# Fitting an antibody to KhpA

A glutamate ends the target sequence, placing a negative charge beside the strands and helices that form the binding site. The target is the RNA-binding protein KhpA from Myxococcia, and the binder is an antibody Fv.

Target: MNELVKTIVASIVDAPTEVRTFVVESGSTIVIELTVARDDIGKVIGRQGSMARSLRTILSNAATKLQRRSVLQIIE

Starting design: VH: QVQLVESGGGVVQPGGSLRLSCAASGFTFSDYAMHWVRQVPGKGLEWVAIIYGKGGDTYYADSVQGRFTISRDNSKKTLFLRMNSLRAEDTAVYYCAKKLEGTNFFAYWGQGTLVTVSS VL: DIQMTQSPSTLSASVGDRVTITCRASQGIYIYVAWYQQKPGKAPKLLIYKASNLQSGVPSRFSGSGSGTEFTLTITSLQPEDFATYYCQQSTELLTFGQGTKVEIK

Predicted starting complex, target first:
């Protein structure tokens, strides 16, 4: 799941080498903490949160296959 | 030292318009997202809108989308909120806010400016 | 949307008391919670971030704990300046605040 997020985000941002993910399992929840370069945060969120919502939908569907919940924390 | 100072609040009739300003200092303004957060007097806090650094993307709470416009002038280090089609439920103290770097939590707040929407 | 529910809504306490305020999230949010203090006529002040980290300049009598869906703010020895309203806030999906807990004298 974290490699999927990292791959997608790396294709969107101006500084793909600054994209980092950190994964934690908290009960039945998979937490992915995403860090990008400061000037790239707007691209990852998107207009009216559209990109962040898309990323969260993809992760939610993948986590549901594992009978888990997901949290995507985008660090600003 | 980060400082945020809001202005432009006042009394306005329902359906009216108002523009809030926030003067920022003590940090590289253009590098950081800026937020508006509001509070009904004696009640809870509600996030209103964000604008990202380089005149970037915006995101609004559902309660204000389509009526409010967040904008910024990076050369003047100023954040704006243009409020149109104001309603009684928009009555609140409006705060300009900035997150603590590396977190998604608000470490820096102005003192707020009161907007009252009443007939 | 993730709702944050605080309890109690109002708490009466004396100087020197140990005070505990709770906040429950409607979904698991790991540790992405902050606590704010607000005094009348003032902006909120960040006390605790990421559930348990003390913000610079905040007295050590304040502490936070929890993960998942339940979080607490504790004041170990209440001081006169601590009578205020306290809010929790989640930052996982959008930004939502709890309804507040007013800590009053008595």

All structures and binding changes here are computational predictions, unconfirmed by measurement. Numbering runs sequentially along each chain. Binder residues are labelled heavy-chain or light-chain, and all others belong to the target.

## 1. Heavy-chain Phe106Leu

Heavy-chain Phe106, in CDR-H3, has no lasting contact with the target. In silico, the edit should lower affinity. Leucine makes no lasting contact either, so the effect may be indirect, perhaps through the loop's shape.

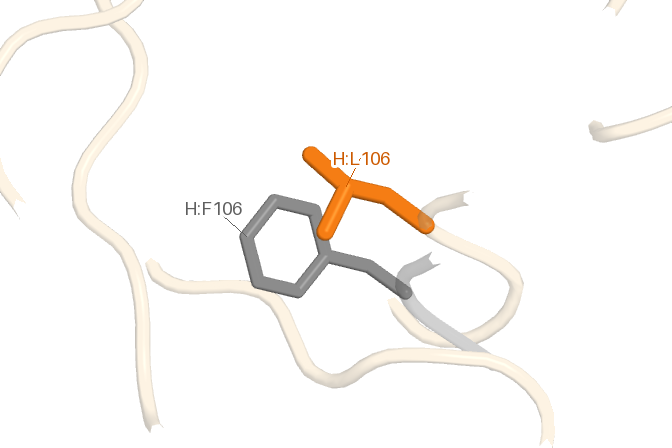
Heavy-chain Phe106Leu, with the old side chain gray and the new one orange; target residues, otherwise blue, are too distant to appear. Only one of the repeated predictions is pictured each time, with dashes for its possible hydrogen bonds; the text follows the consensus of the predictions, so the two can differ.

## 2. Heavy-chain Tyr52Asp and light-chain Glu93Arg

Heavy-chain Tyr52 in CDR-H2 covers target Ile41, Gly42 and Ile45 and hydrogen-bonds to Glu76, while light-chain Glu93 rests against Arg56. The substitutions greatly reduce predicted affinity. No reliable pose emerges, but aspartate beside isoleucines and arginine facing arginine are both plausible liabilities.

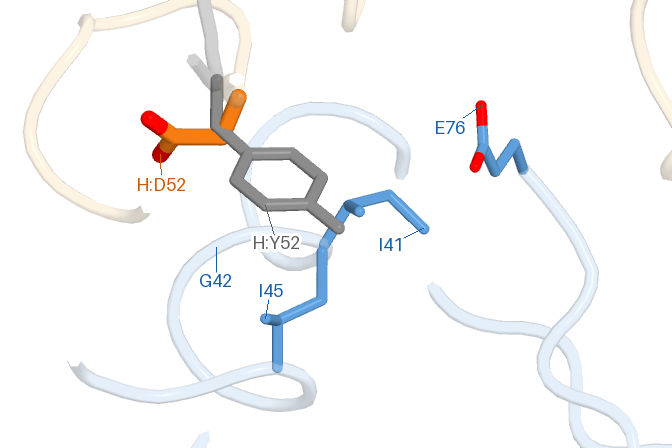
Heavy-chain Tyr52Asp with target Ile41, Gly42, Ile45 and Glu76.

## 3. Heavy-chain Thr58His and Lys99His, light-chain Ser91Asn

Heavy-chain Lys99 forms a salt bridge with target Glu76. The backbones of heavy-chain Thr58 and light-chain Ser91 hydrogen-bond to Gln48 and Gln73, respectively. With these edits, modelled binding weakens sharply. The pose is uncertain, though a mostly neutral histidine would probably leave Glu76 without its countercharge.

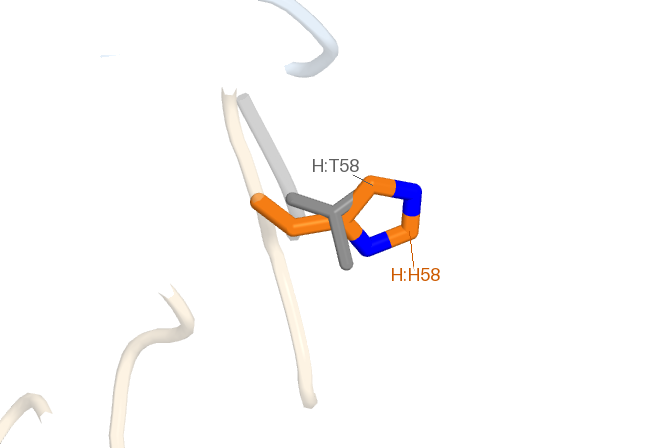
Heavy-chain Thr58His overlaid on the earlier design's pose, with no target residue near enough to draw.

## 4. Heavy-chain Asp31Ser and Ala33Gly

In CDR-H1, heavy-chain Asp31 pairs with target Arg38 but also lies near the negative Asp39, and heavy-chain Ala33 grazes Glu76. The variant is predicted to bind more strongly than the best design so far, and both edits carry forward.

Serine only brushes Arg38, glycine has no stable contact, and heavy-chain Tyr59 now meets Ile45. Relief of repulsion may outweigh the lost salt bridge, although neither edit is tested alone.

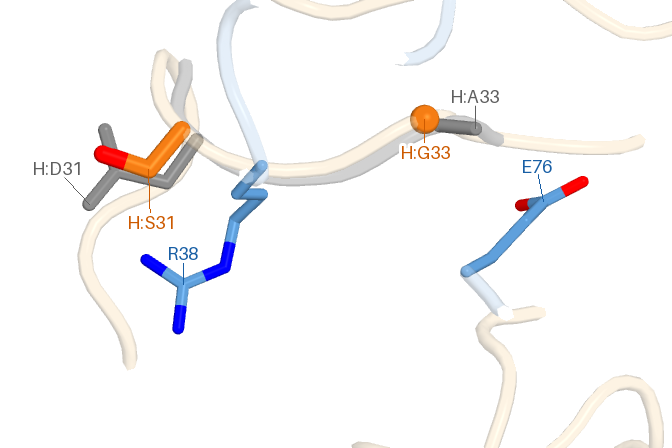
Heavy-chain Asp31Ser and Ala33Gly with target Arg38 and Glu76.

## 5. Heavy-chain Ser31Asp and Gly102Arg, light-chain Thr92Ser

Heavy-chain Ser31 brushes target Arg38, and heavy-chain Gly102 shares a backbone hydrogen bond with Glu76. Light-chain Thr92 touches Val71 and bonds to Arg56 through its backbone. After these edits, the complex is expected to form less readily. Aspartate restores both the salt bridge and the repulsion, while the other two positions lose their hydrogen bonds. Any of the three could contribute.

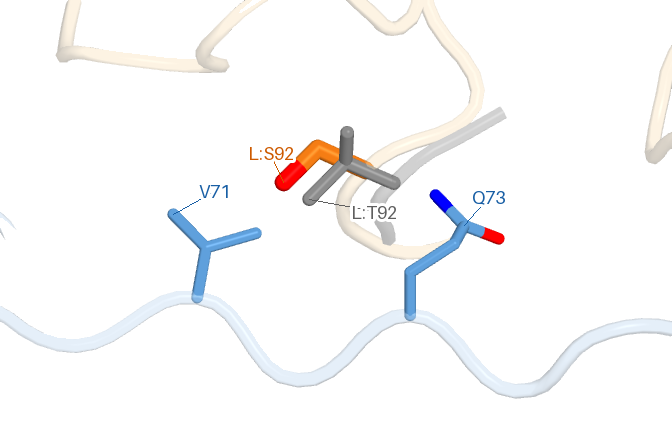
Light-chain Thr92Ser with target Val71 and Gln73.

## 6. Heavy-chain Glu101Tyr and light-chain Thr92Tyr

Heavy-chain Glu101 in CDR-H3 forms a salt bridge with target Arg38, and light-chain Thr92 in CDR-L3 contacts Arg56 and Val71. Following the edits, the modelled complex shows impaired binding. The heavy-chain tyrosine lies against Arg38 without balancing its charge, a likely cost. The light-chain tyrosine keeps Val71, but its backbone bond moves from Arg56 to Gln73.

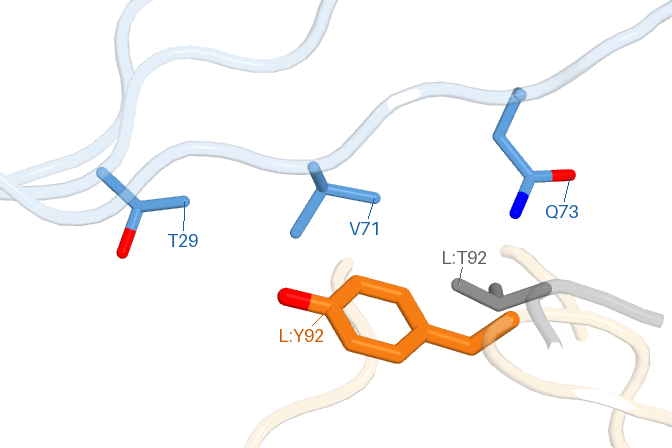
Light-chain Thr92Tyr with target Thr29, Val71 and Gln73.

## 7. Heavy-chain Asp57Val

Heavy-chain Asp57 in CDR-H2 skims target Gly42, Lys43 and Arg47. In silico, the edit should raise affinity, and it joins the best design so far. Valine settles against Gly42 and Gly46. Glycines leave the backbone exposed, and a compact nonpolar side chain can probably cover it without the cost of stripping water from a charge.

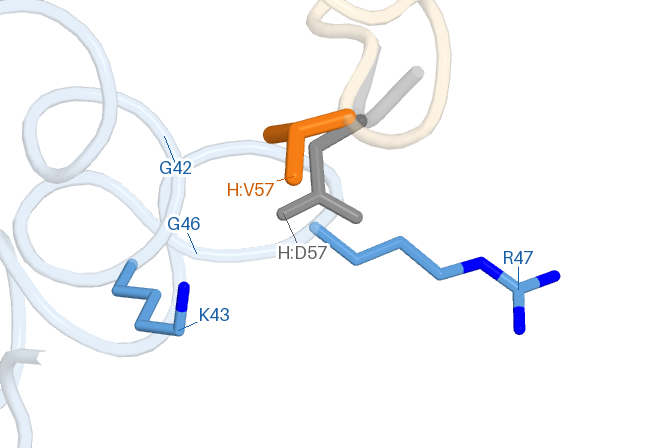
Heavy-chain Asp57Val with target Gly42, Lys43, Gly46 and Arg47.

## 8. Heavy-chain Lys99Leu

Heavy-chain Lys99 in CDR-H3 lies along target Glu76 and pairs with its charge. The substitution greatly reduces computed affinity. There is no dependable pose to inspect, but the likely problem is that Glu76 loses its only salt-bridge partner on the binder.

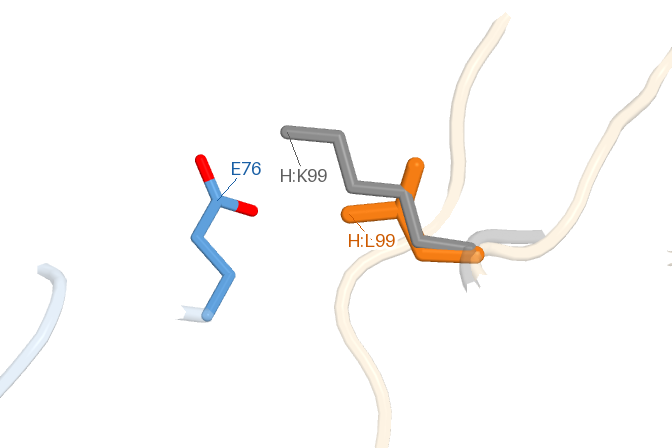
Heavy-chain Lys99Leu overlaid on the earlier design's pose, with target Glu76.

## 9. Heavy-chain Val57Gly, Thr58Leu and Asn104Thr

Heavy-chain Val57 covers target Gly42 and Gly46, heavy-chain Thr58 bonds to the Gln48 backbone, and heavy-chain Asn104 bonds to the backbones of Ile74 and Glu76. With these edits, predicted binding weakens severely. Leucine preserves its backbone bond and adds one to Gly49, but glycine and threonine make only glancing contact. The lost packing and hydrogen bonds probably outweigh that gain.

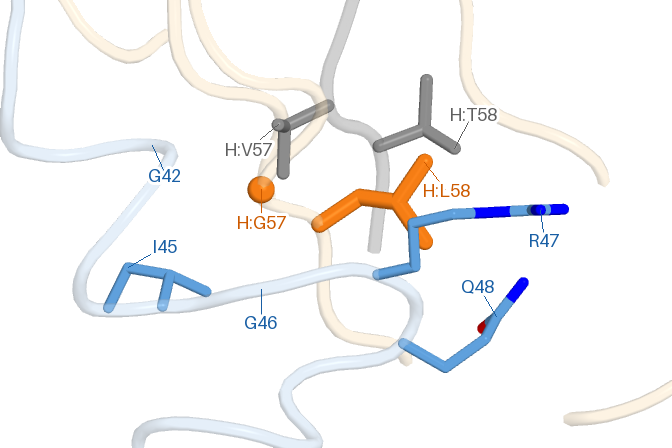
Heavy-chain Thr58Leu and Val57Gly with target Gly42, Ile45, Gly46, Arg47 and Gln48.

## 10. Heavy-chain Ser31Arg, Tyr52Leu and Glu101Phe

Heavy-chain Ser31 grazes target Arg38, heavy-chain Glu101 pairs with it, and heavy-chain Tyr52 covers Ile41, Gly42 and Ile45. The variant is expected to bind far less strongly than the best design so far. Leucine retains both isoleucine contacts but loses Gly42. Arg38 trades a negative partner for a positive neighbor, which is probably costly.

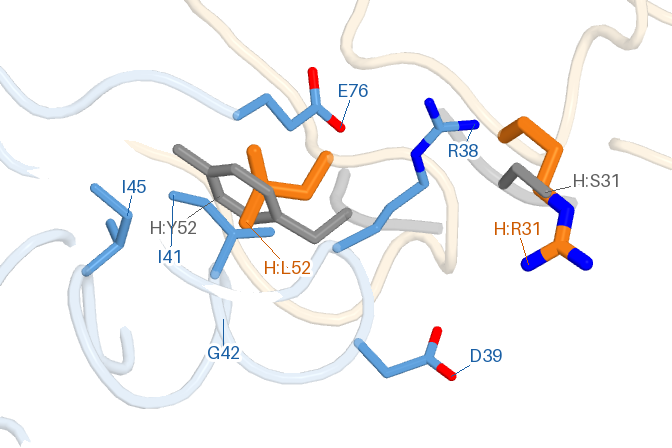
Heavy-chain Tyr52Leu and Ser31Arg with target Arg38, Asp39, Ile41, Gly42, Ile45 and Glu76.

## 11. Light-chain Tyr32Asp

Light-chain Tyr32 in CDR-L1 spreads over target Val31, Glu33 and Gln73 and hydrogen-bonds to Glu33. After this edit, the complex is predicted to form much less readily. Aspartate keeps only the Gln73 contact. The ring's reach and its hydroxyl both appear valuable on these strands.

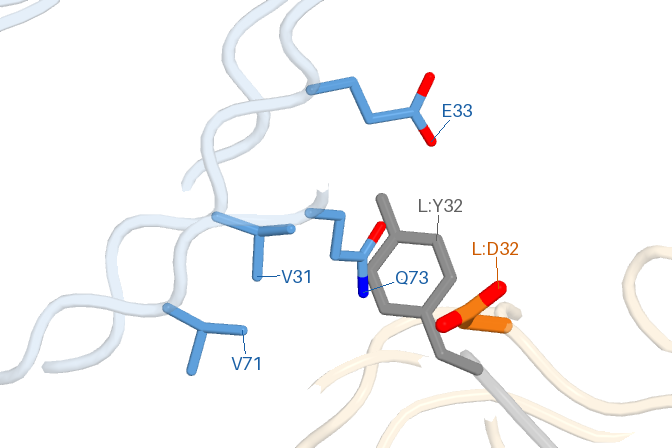
Light-chain Tyr32Asp with target Val31, Glu33, Val71 and Gln73.

## 12. Heavy-chain His35Arg, Lys99Leu and Phe106Leu

Heavy-chain His35 in CDR-H1 just reaches target Glu76, heavy-chain Lys99 supplies the salt bridge to it, and heavy-chain Phe106 makes no lasting contact. Following the edits, the modelled complex shows improved binding, and all three are kept.

Heavy-chain Arg35 now forms the salt bridge, while heavy-chain Leu99 rests against Glu76. Each leucine edit is unfavorable alone, so arginine plausibly compensates by supplying the charge from another position. An edit's value can depend on its neighbors.

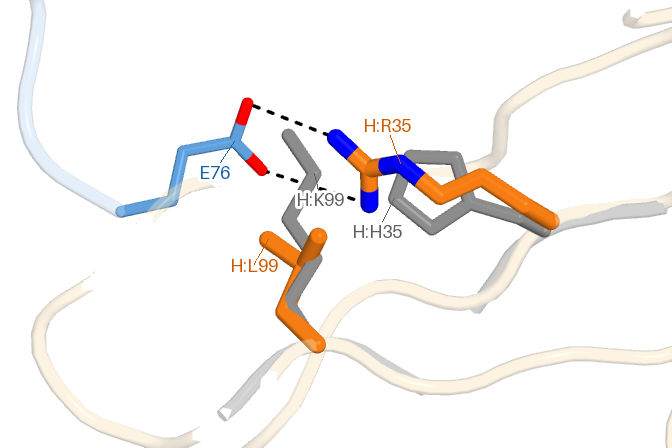
Heavy-chain Lys99Leu and His35Arg with target Glu76.

## 13. Heavy-chain Tyr52Trp, light-chain Tyr32Val and Ser91Leu

Heavy-chain Tyr52 now touches target Ile45 and Glu76. Light-chain Tyr32 spans Val31, Glu33, Val71 and Gln73, and the backbone of light-chain Ser91 bonds to Gln73. The substitutions sharply reduce predicted affinity. Tryptophan adds contacts and leucine keeps the backbone bond, but valine reaches only Gln73, making the missing light-chain ring the likeliest cause.

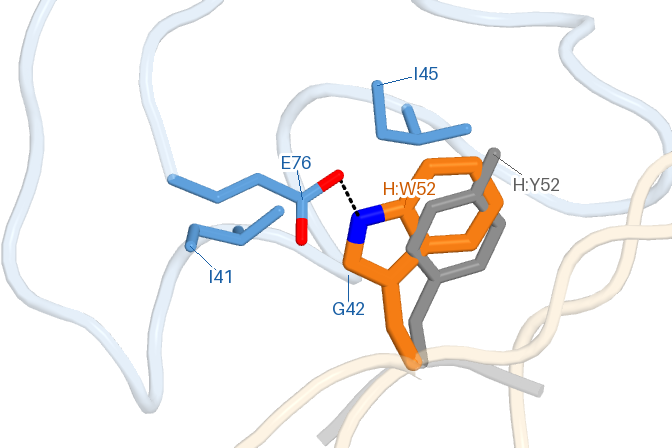
Heavy-chain Tyr52Trp with target Ile41, Gly42, Ile45 and Glu76.

## 14. Heavy-chain Tyr32Phe and Thr103Ser, light-chain Lys50Asp

Heavy-chain Tyr32 leans on target Arg38, heavy-chain Thr103 grazes Glu76, and light-chain Lys50 grazes Glu33. With these edits, computed binding weakens greatly. None of the new residues holds a contact, and the binder shifts, losing its backbone bonds to Gln48. Repulsion between aspartate and Glu33 may contribute, but the contacts do not identify the cause.

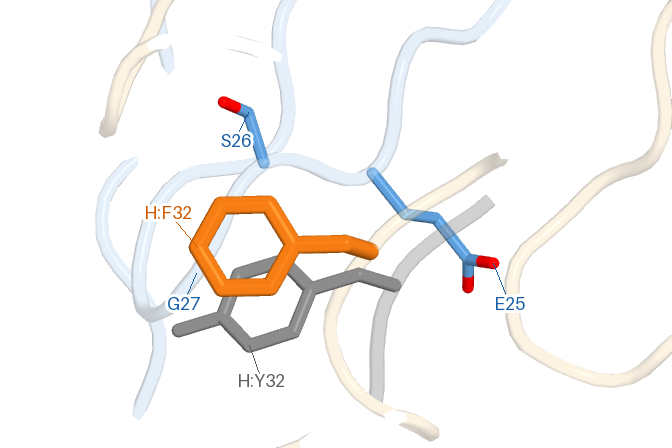
Heavy-chain Tyr32Phe, with the old binder overlaid on the new pose, beside target Glu25, Ser26 and Gly27.

## 15. Light-chain Gly28Asn and Tyr30Leu

In CDR-L1, light-chain Gly28 skims target Val71, and light-chain Tyr30 covers Val24, Ser26 and Val31. The variant is predicted to bind less strongly than the best design so far. Asparagine gains hydrogen bonds to Ser26 and Thr29, but leucine misses Ser26 and light-chain Tyr32 loses Val71. The new bonds may not repay the lost aromatic packing.

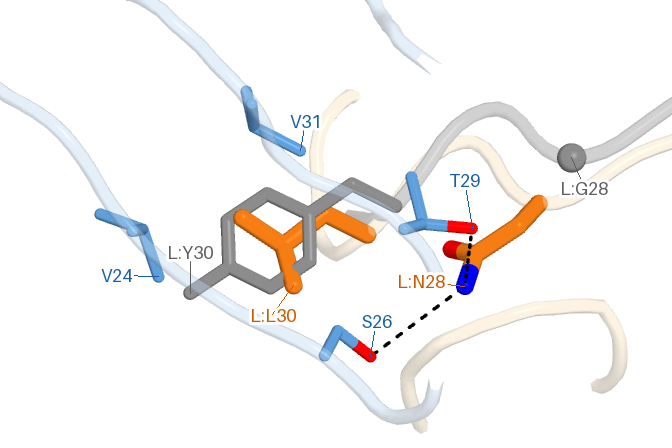
Light-chain Tyr30Leu and Gly28Asn with target Val24, Ser26, Thr29 and Val31.

## 16. Heavy-chain Val57Tyr and Leu99Thr, light-chain Tyr32Leu

Heavy-chain Val57 covers target Gly42 and Gly46, heavy-chain Leu99 meets Glu76, and light-chain Tyr32 spans the strands around Glu33. Following the edits, the modelled complex shows severely impaired binding. The new tyrosine adds Lys43 and Arg47, but threonine scarcely reaches Glu76 and the light-chain leucine keeps only Gln73. Those losses probably dominate.

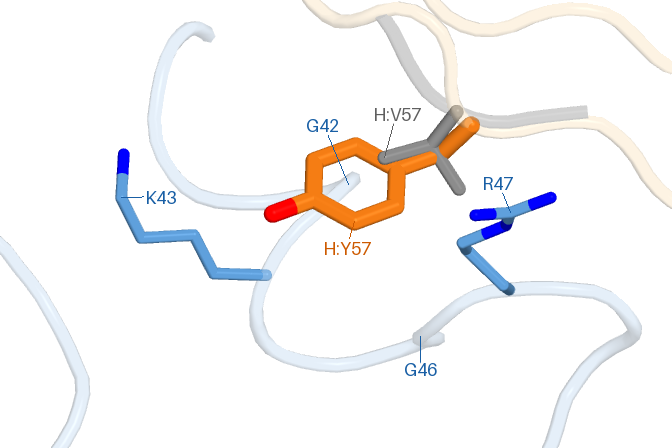
Heavy-chain Val57Tyr with target Gly42, Lys43, Gly46 and Arg47.

## What KhpA wants from a binder

The best design overall is variant 12, predicted to bind far more strongly than the start. It carries heavy-chain Asp31Ser, Ala33Gly, His35Arg, Asp57Val, Lys99Leu and Phe106Leu, with the light chain unchanged.

Final design: VH: QVQLVESGGGVVQPGGSLRLSCAASGFTFSSYGMRWVRQVPGKGLEWVAIIYGKGGVTYYADSVQGRFTISRDNSKKTLFLRMNSLRAEDTAVYYCAKLLEGTNFLAYWGQGTLVTVSS VL: DIQMTQSPSTLSASVGDRVTITCRASQGIYIYVAWYQQKPGKAPKLLIYKASNLQSGVPSRFSGSGSGTEFTLTITSLQPEDFATYYCQQSTELLTFGQGTKVEIK

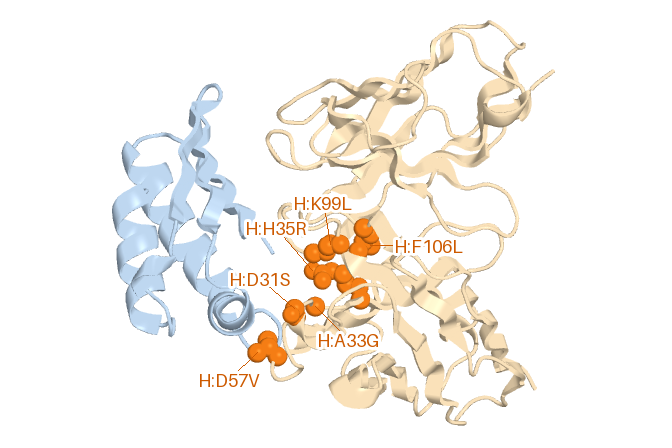
The final complex, with the target pale blue, the binder pale orange and side chains that differ from the start as orange spheres.

The predictions favor a positive partner for target Glu76, here heavy-chain Arg35 with heavy-chain Leu99 alongside, and a negative partner for Arg38, here heavy-chain Glu101. They favor compact, nonpolar heavy-chain Val57 over the target's glycines, and light-chain Tyr32 across its strands, hydrogen-bonded to Glu33.

Combined edits give less direct support for tyrosines at heavy-chain 52 and light-chain 30, and for a small neutral residue at heavy-chain 31. They also suggest preserving the hydrogen bonds from heavy-chain Asn104 to the target's tail, and those from the binder's backbone to Gln48, Arg56 and Gln73.

The predictions disfavor leaving Glu76 without a countercharge, placing like charges near Arg38 or Asp39, and replacing light-chain Tyr32 with a smaller side chain.